Editing a nanobody against a Vibrio negative regulator of transcription

Target, the Vibrio regulator or possibly one domain of it: MTQEITNVDANVRRDWTKREIMNALEDVGTSVRAISIANGKAPGTYYMVWNNTYRKAQEAIANALELSPEEIWPSRYQPKKGRCDVPNS

Starting binder, a 122-residue nanobody: QVQLVESGGGSVQAGGSLRLSCAASGSSISLYLVGWYRQAPGKQRELVAAITRRGGTNYADFVKGRFTISRDNAKNTVYLQMNSLKPEDTAVYYCKAVRIVVTGGLRRYKYWGQGTQVTVSS

Predicted starting complex, target first:
């Protein structure tokens, strides 16, 4: 039975929005399209990152910004929620 | 917060070389991802080359190995070595510095230099 009572910090980090990611990439002179091509894929292949966990695309995008992918998509790098209590799950 | 001054532009014959410098003041260039952009008359500004804080580089397709971006953090300067210049490289060249900060929320800081003219004659 799930029985963990954890006092969850309300200041939870969130995933960056698509617009935030695209704007940051543009500021450093690249794009998801360019990154996809640079990694040997068709121009639109890495666009799947918007709607799906796609580890290679996430890593390539984060590398272009010199961040870790966990900083951009924290929700995609959390351990699978198991038997810990979470108010909204 | 950072000021950027480009230099090293000028006129050169096709096949020649120029070295552009982007000198930073007011802050350390080591904090920034830096890019060179160019704008020819009647054209949109376009990326030429970019260099990350850790030294990773990215080049536009038209560069085709002719240009090299580098950084010298001790001199607070980023360079663009341009070799085998062609008349179509004629443009105003700008450097841009970008800093992305994730502590306390996402903030993006970007600064442009004033540009330096490069003219390549046939």
């Amino acid at each position: 039975m799930t029985q963990e009572i954890t006092n969850v910090d309300a200041n939870v980090r969130r995933d960056w929005t698509k617009r935030e990611i695209m704007n940051a990439l543009e500021d450093v002179g690249t794009s998801v399209r360019a990154i996809s091509i640079a990694n040997g894929k068709a121009p639109g292949t890495y666009y799947m990152v918007w709607n799906n966990t796609y580890r290679k695309a996430q890593e390539a995008i984060a590398n272009a910004l010199e961040l870790s992918p966990e900083e951009i998509w924290p929700s995609r790098y959390q351990p699978k929620k198991g038997r810990c209590d979470v108010p909204n799950s | 917060q950072v000021q950027l001054v480009e230099s090293g532009g000028g006129s050169v014959q096709a096949g020649g070389s120029l070295r552009l410098s982007c000198a930073a003041s007011g802050s350390s260039i080591s904090l920034y991802l830096v890019g060179w952009y160019r704008q020819a008359p009647g054209k949109q500004r376009e990326l030429v080359a970019a260099i990350t804080r850790r030294g990773g580089t990215n080049y536009a397709d038209f560069v085709k190995g002719r240009f090299t971006i580098s950084r010298d953090n001790a001199k607070n300067t980023v360079y663009l070595q341009m070799n085998s210049l062609k008349p179509e490289d004629t443009a105003v060249y700008y450097c841009k510095a970008v800093r992305i900060v994730v502590t306390g929320g996402l903030r993006r800081y970007k600064y442009w230099g004033q540009g330096t003219q490069v003219t390549v004659s046939s």

The site combined the target's nonpolar Trp16, Ala24, Val28 and Leu67 with its acidic Glu20, Asp27 and Glu66. The binder's CDR2 loop met Glu66, CDR1 touched Val28, and CDR3 stretched from Asp27 to Trp16 and Leu67. Residues were numbered sequentially along each chain, with no antibody scheme. All structures and outcomes were computed, and nothing was measured.

Relative to the starting design, editing arginine 53 to tyrosine and arginine 54 to glycine made the nanobody a far poorer predicted binder. Both CDR2 arginines had hydrogen-bonded to the target's Glu66, and Arg53 had formed a salt bridge with it. The variant could not be placed reliably, perhaps because positive charge had been removed beside that acid.

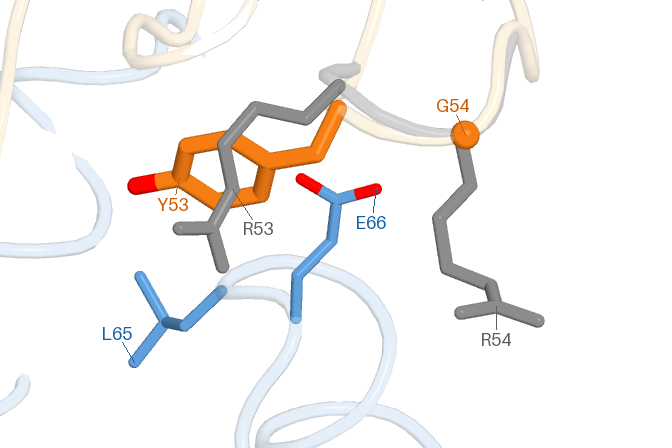
Arginine 53 to tyrosine and arginine 54 to glycine on the earlier pose, with old side chains gray, new ones orange, and target Leu65 and Glu66 blue. The close-ups each come from a single predicted structure, whose polar contacts are dashed; the text goes by what most predictions agree on, which may be fewer bonds.

Modeling suggested that, upon editing lysine 110 to methionine, the binder gained a great deal of affinity. This CDR3 lysine had formed a salt bridge with the target's Asp27, whereas methionine made no lasting contact. The contacts did not explain the gain, though the binder's Lys96 and Arg108 also paired with Asp27, so the charge may have been surplus. This design became the running best.

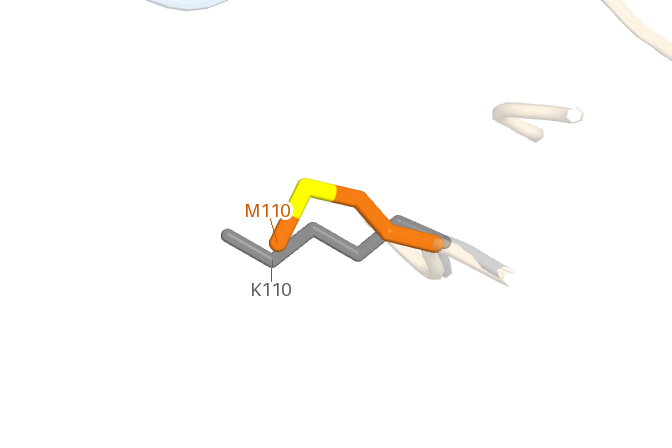
Lysine 110 to methionine, with the old binder laid onto the new pose.

Glycine 105 to lysine amounted to a steep downgrade in predicted binding. Neither residue held a contact with the target, but the binder shifted. Glycine allows unusual backbone angles, which this version of CDR3 may have needed.

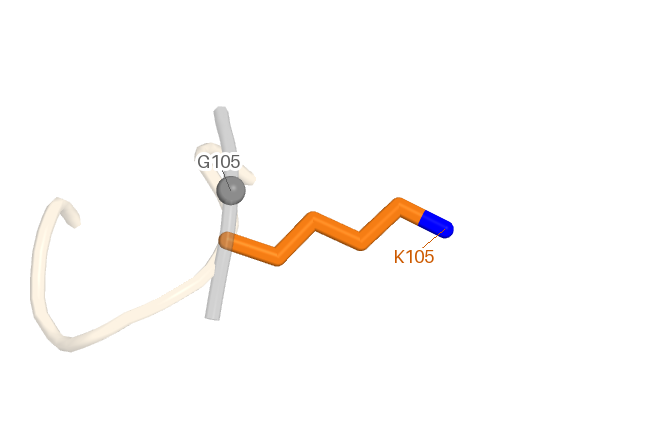
Glycine 105 to lysine, with no target residue near enough to draw.

In the tyrosine 111 to histidine variant, predicted recognition of the target about equaled that of the running best. The pose moved, but neither ring at this CDR3 position engaged the target consistently. Tyrosine was kept.

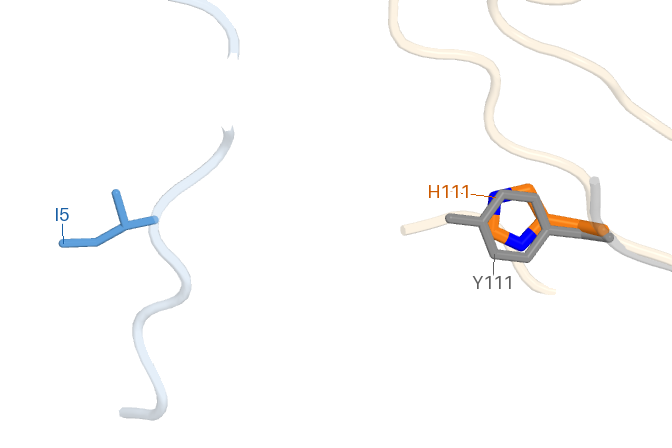
Tyrosine 111 to histidine, with target Ile5.

With isoleucine 100 to threonine and glycine 104 to leucine, computed affinity fell sharply. In CDR3, position 100 still lay against the target's Trp16, and 104 still grazed its Ala10 and Val12. Elsewhere, the target's Asp27 traded contact with binder Val98 for Leu33, and binder Thr52 left target Val28. A smaller, polar threonine may have covered the tryptophan poorly, but neither edit was tested alone.

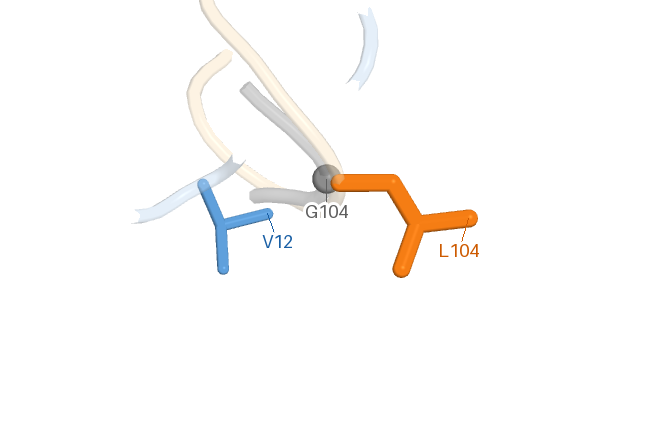
Glycine 104 to leucine near target Val12, with the old binder laid onto the new pose.

Arginine 54 to glutamine and glycine 56 to alanine, within CDR2, strongly disfavored modeled binding. Arg54 had rested on the target's Glu66 and bonded to it through the binder backbone, while Gly56 had only brushed it. No dependable pose emerged to distinguish lost charge from added bulk.

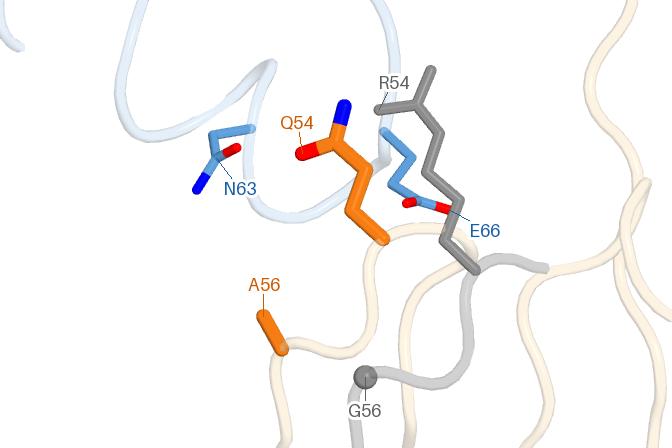
Arginine 54 to glutamine and glycine 56 to alanine, with target Asn63 and Glu66.

Relative to the running best, tyrosine 109 to isoleucine with tyrosine 111 to lysine made a much poorer predicted binder. In CDR3, Tyr109 had leaned on the target's Ile5, while Tyr111 had no regular partner. The variant's placement was uncertain, so the loss of that aromatic contact was only a possible cause.

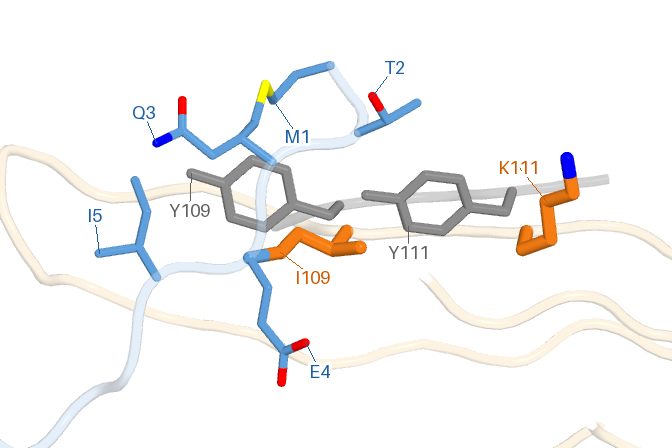
Tyrosine 109 to isoleucine and tyrosine 111 to lysine, with target Met1 through Ile5.

Modeling suggested that, upon editing asparagine 58 to tyrosine, the binder lost much of its affinity. This CDR2 asparagine had hydrogen-bonded to the backbone of the target's Val28 and sat against Gly29. The variant found no convincing pose; a bulky ring probably could not replace a small amide so near the target's main chain.

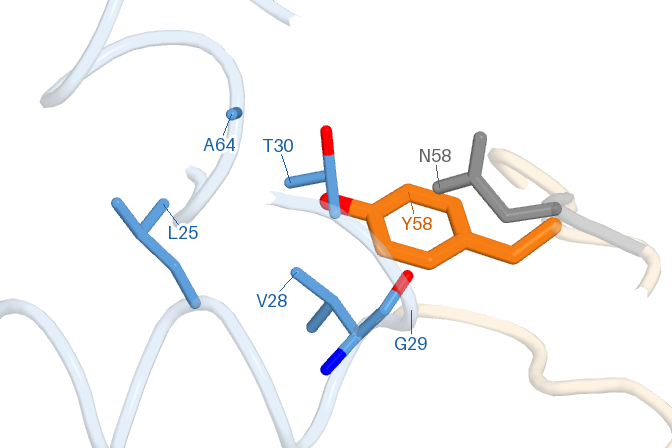
Asparagine 58 to tyrosine on the earlier pose, with target Val28, Gly29 and Thr30.

Glycine 56 to glutamate was a severe downgrade to computed binding. The glycine had skimmed the target's Glu66, and the variant had no trustworthy placement. Repulsion between the acids or crowding in CDR2 was plausible, and crowding would also fit the earlier alanine design.

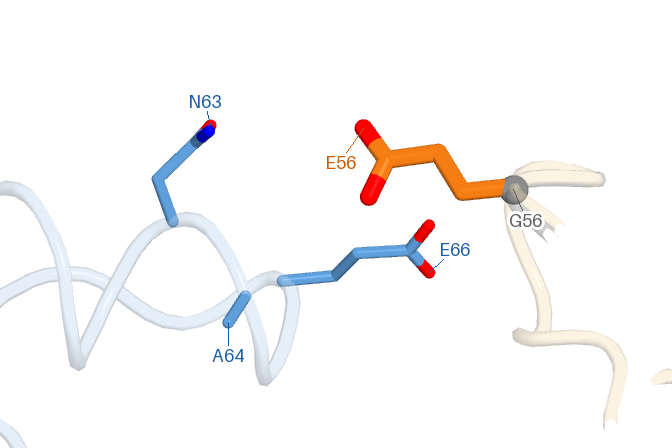
Glycine 56 to glutamate on the earlier pose, with target Asn63, Ala64 and Glu66.

In the leucine 31 to lysine variant, predicted recognition was far poorer than in the running best. This CDR1 leucine had no persistent target contact and the variant could not be positioned with confidence, so the contacts offered no explanation.

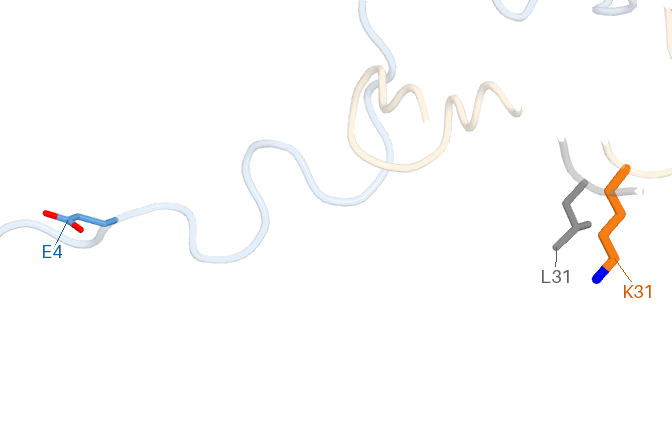
Leucine 31 to lysine, with target Glu4.

With glycine 105 to arginine and arginine 107 to lysine, expected affinity dropped steeply. Arg105 gained a salt bridge to the target's Asp9, while position 107 exchanged a faint touch on target Ile5 for one on Asn7. A new charge pair was not enough, possibly because this loop still depended on its glycine.

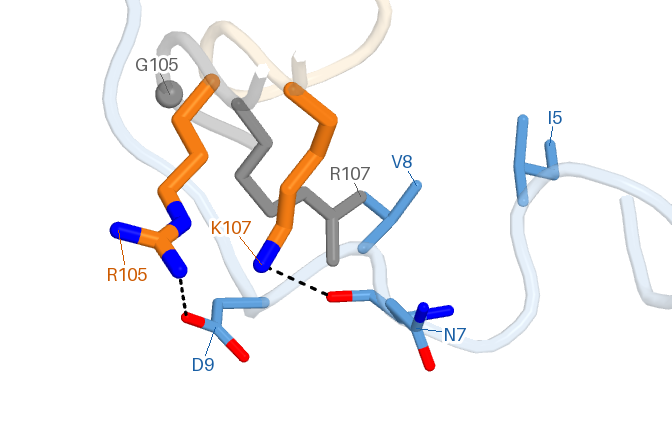
Glycine 105 to arginine and arginine 107 to lysine, with target Ile5, Asn7 and Asp9.

Leucine 106 to isoleucine, within CDR3, heavily disfavored predicted binding. Leucine had nestled against the target's Trp16 and Glu20, and its isomer gave no reliable pose. As the two are similarly hydrophobic, branching next to the backbone was the likelier problem.

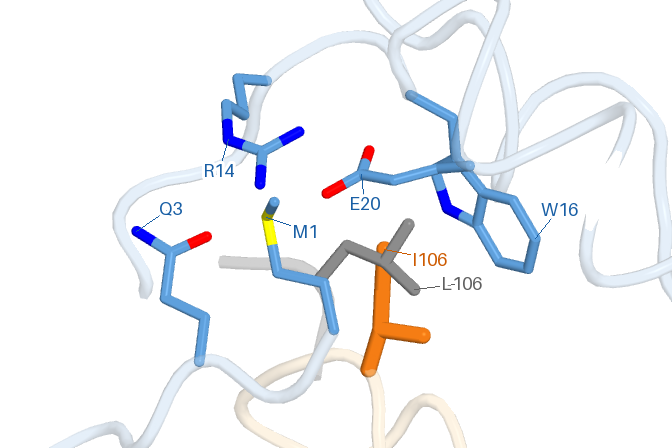
Leucine 106 to isoleucine, with target Arg14, Trp16 and Glu20.

Relative to the running best, valine 102 to threonine with leucine 106 to proline made a better predicted binder. Val102 had been lying against the target's Trp16; in the shifted pose, Thr102 met its Leu67 and hydrogen-bonded to its Glu71. Pro106 kept leucine's partners and added target Arg14. The new hydroxyl, a stiffer loop or both may have helped, and both edits were carried forward.

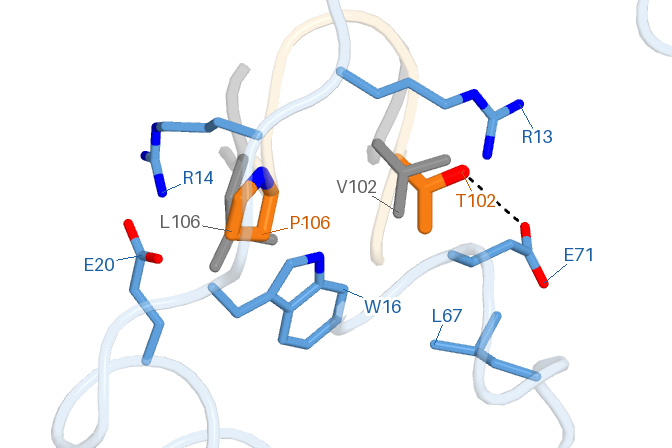
Valine 102 to threonine and leucine 106 to proline, with target Arg14, Trp16, Leu67 and Glu71.

Modeling suggested that, upon editing proline 106 to leucine and arginine 108 to tyrosine, the binder lost affinity. Position 106 gave up the target's Arg14. Arg108 had touched target Asn23 and formed a salt bridge with Asp27, whereas tyrosine offered only a hydrogen bond to that acid. Either loss could have been responsible.

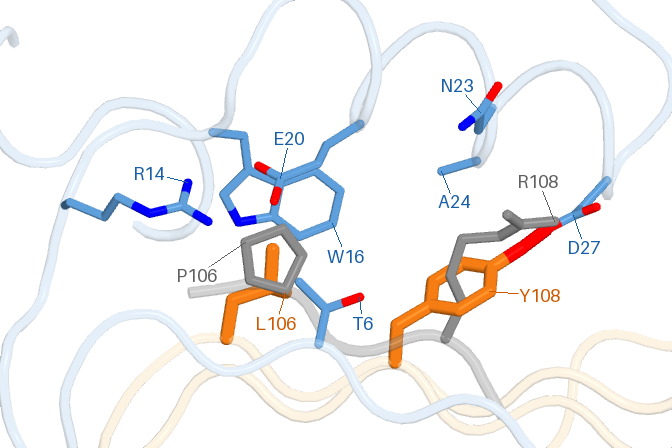
Proline 106 to leucine and arginine 108 to tyrosine, with target Arg14, Trp16, Asn23 and Asp27.

Leucine 33 to isoleucine with glycine 105 to lysine was an upgrade to predicted binding. In CDR1, Ile33 kept the target's Val28 and added Asp27. Where glycine had just grazed target Arg14, Lys105 lay against Asp9, Ala10 and Arg14, although binder Arg108 left target Asn23. The same lysine had been harmful earlier, so the loop bearing Thr102 and Pro106 may have presented it differently, or Ile33 may have supplied the gain. This design became the running best.

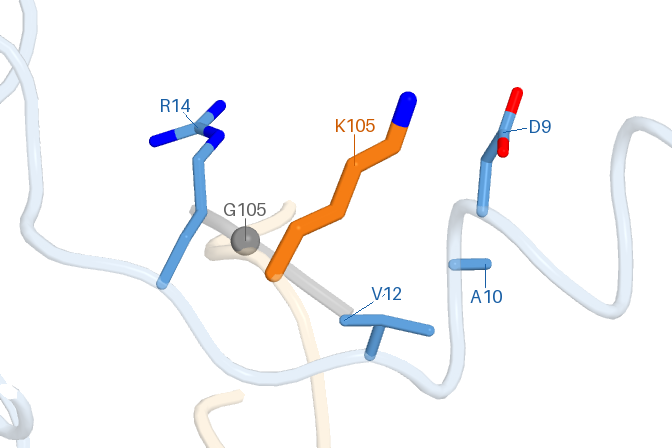
Glycine 105 to lysine, with target Asp9, Ala10, Val12 and Arg14.

In the arginine 53 to phenylalanine variant, modeled recognition was much poorer than in the running best. Arg53 had hydrogen-bonded with the target's Glu66, including its backbone, while phenylalanine merely rested against that residue. An uncharged ring seemed a poor partner for this acid, consistent with the earlier tyrosine design.

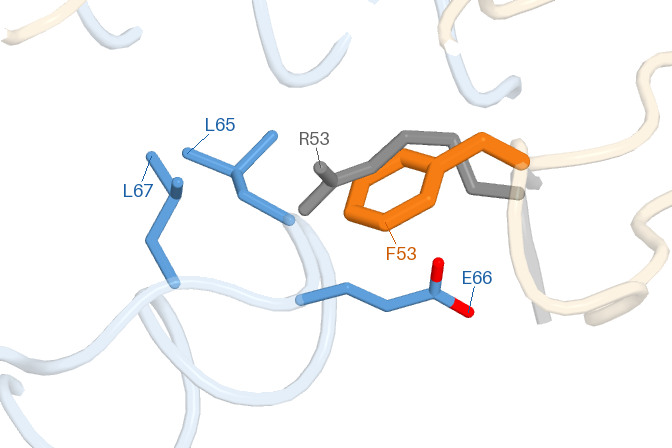
Arginine 53 to phenylalanine, with target Leu65, Glu66 and Leu67.

With isoleucine 33 to phenylalanine and lysine 105 to glycine, predicted affinity fell. Phe33 kept the target's Val28 but exchanged Asp27 for Leu65 and Glu66, and Gly105 lost the lysine's contacts. The binder shifted, drawing its Arg53 into a salt bridge with Glu66 and a hydrogen bond to the Leu65 backbone, while its Ala50, Thr52 and Asn58 lost their hold on Val28. The larger ring may have displaced CDR2.

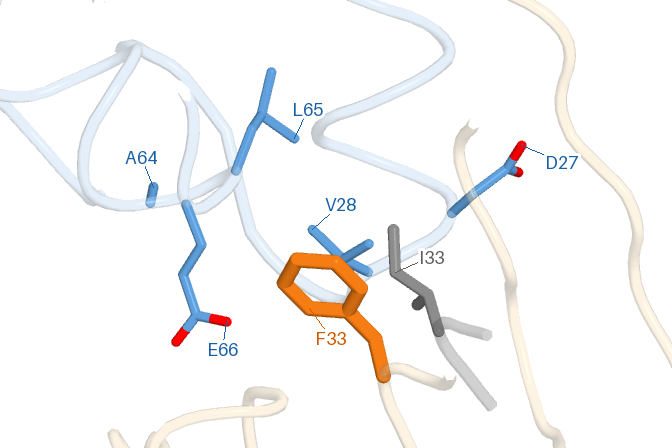
Isoleucine 33 to phenylalanine, with target Asp27, Val28, Leu65 and Glu66.

Arginine 54 to histidine and glycine 104 to serine had a roughly neutral influence on computed binding. His54 preserved arginine's contacts with the target's Glu66 and added a hydrogen bond. Ser104 bonded backbone to backbone with target Arg14, where glycine had only skimmed Ala10 through Arg13. Binder Pro106 gained target Glu20 as Thr102 lost target Leu67. Gains and losses may have canceled, and neither edit was kept.

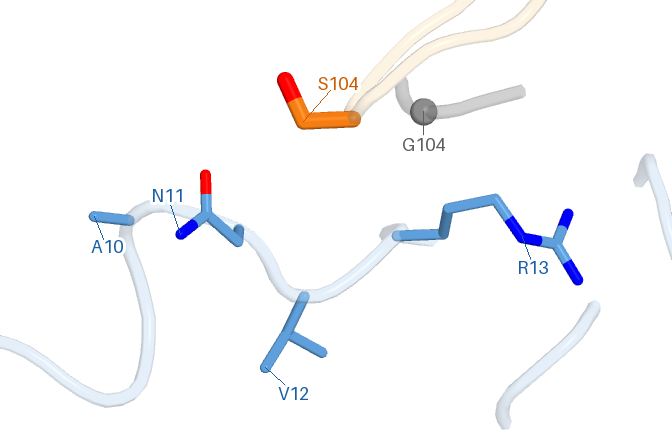
Glycine 104 to serine, with target Ala10 through Arg13.

Relative to the running best, asparagine 58 to tyrosine with threonine 103 to arginine made a poorer predicted binder. Tyr58 touched the target's Val28 but lost the bond to its backbone and the contact with Gly29. Arg103 gave up threonine's light touch on target Asn11 and Arg13. Binder Arg108 regained target Asn23, and Ile100 left target Ala24. Tyrosine had been harmful alone, making it the likelier cause.

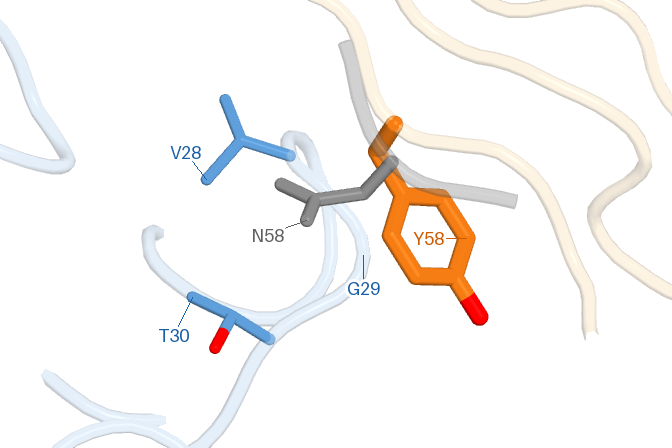
Asparagine 58 to tyrosine, with target Val28, Gly29 and Thr30.

The best design overall carried leucine 33 to isoleucine, valine 102 to threonine, glycine 105 to lysine, leucine 106 to proline and lysine 110 to methionine. It was predicted to bind far better than the start, with a confidently modeled interface.

Final binder: QVQLVESGGGSVQAGGSLRLSCAASGSSISLYIVGWYRQAPGKQRELVAAITRRGGTNYADFVKGRFTISRDNAKNTVYLQMNSLKPEDTAVYYCKAVRIVTTGKPRRYMYWGQGTQVTVSS

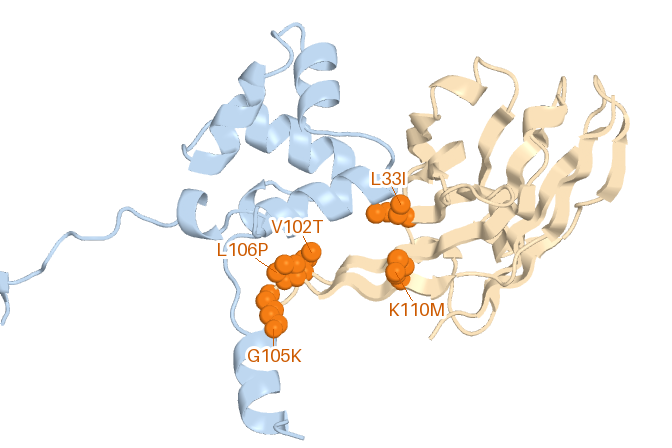
The final complex, with the target pale blue, the binder pale orange and side chains that differ from the start as orange spheres.

The predictions favored a binder that met the target's acids with polar groups and covered the nonpolar surface between them. At target Glu66, that meant binder Thr52 and Arg53, with arginine at 54, where histidine was tolerated in a paired edit. At target Asp27, it meant Lys96 and Arg108, with neutral methionine preferred to another lysine at 110. Around target Val28 and Gly29, the favored side chains were the binder's aliphatic Ile33, Leu47 and Ala50 and the small amide of Asn58. Target Trp16 was covered by Ile100, Thr102 and Pro106, with the threonine also bonding to target Glu71. Lysine at binder position 105 was favored only alongside Ile33, Thr102 and Pro106.

On the binder, the predictions disfavored aromatic rings at 53 and 58, glutamate in place of Gly56, isoleucine at 106 and lysine at 31. Paired edits gave weaker grounds for avoiding phenylalanine at 33, threonine at 100 and replacement of Arg108 or Tyr109. They did not favor salt bridges for their own sake, since a design that lost one improved greatly and a design that gained one fared far worse.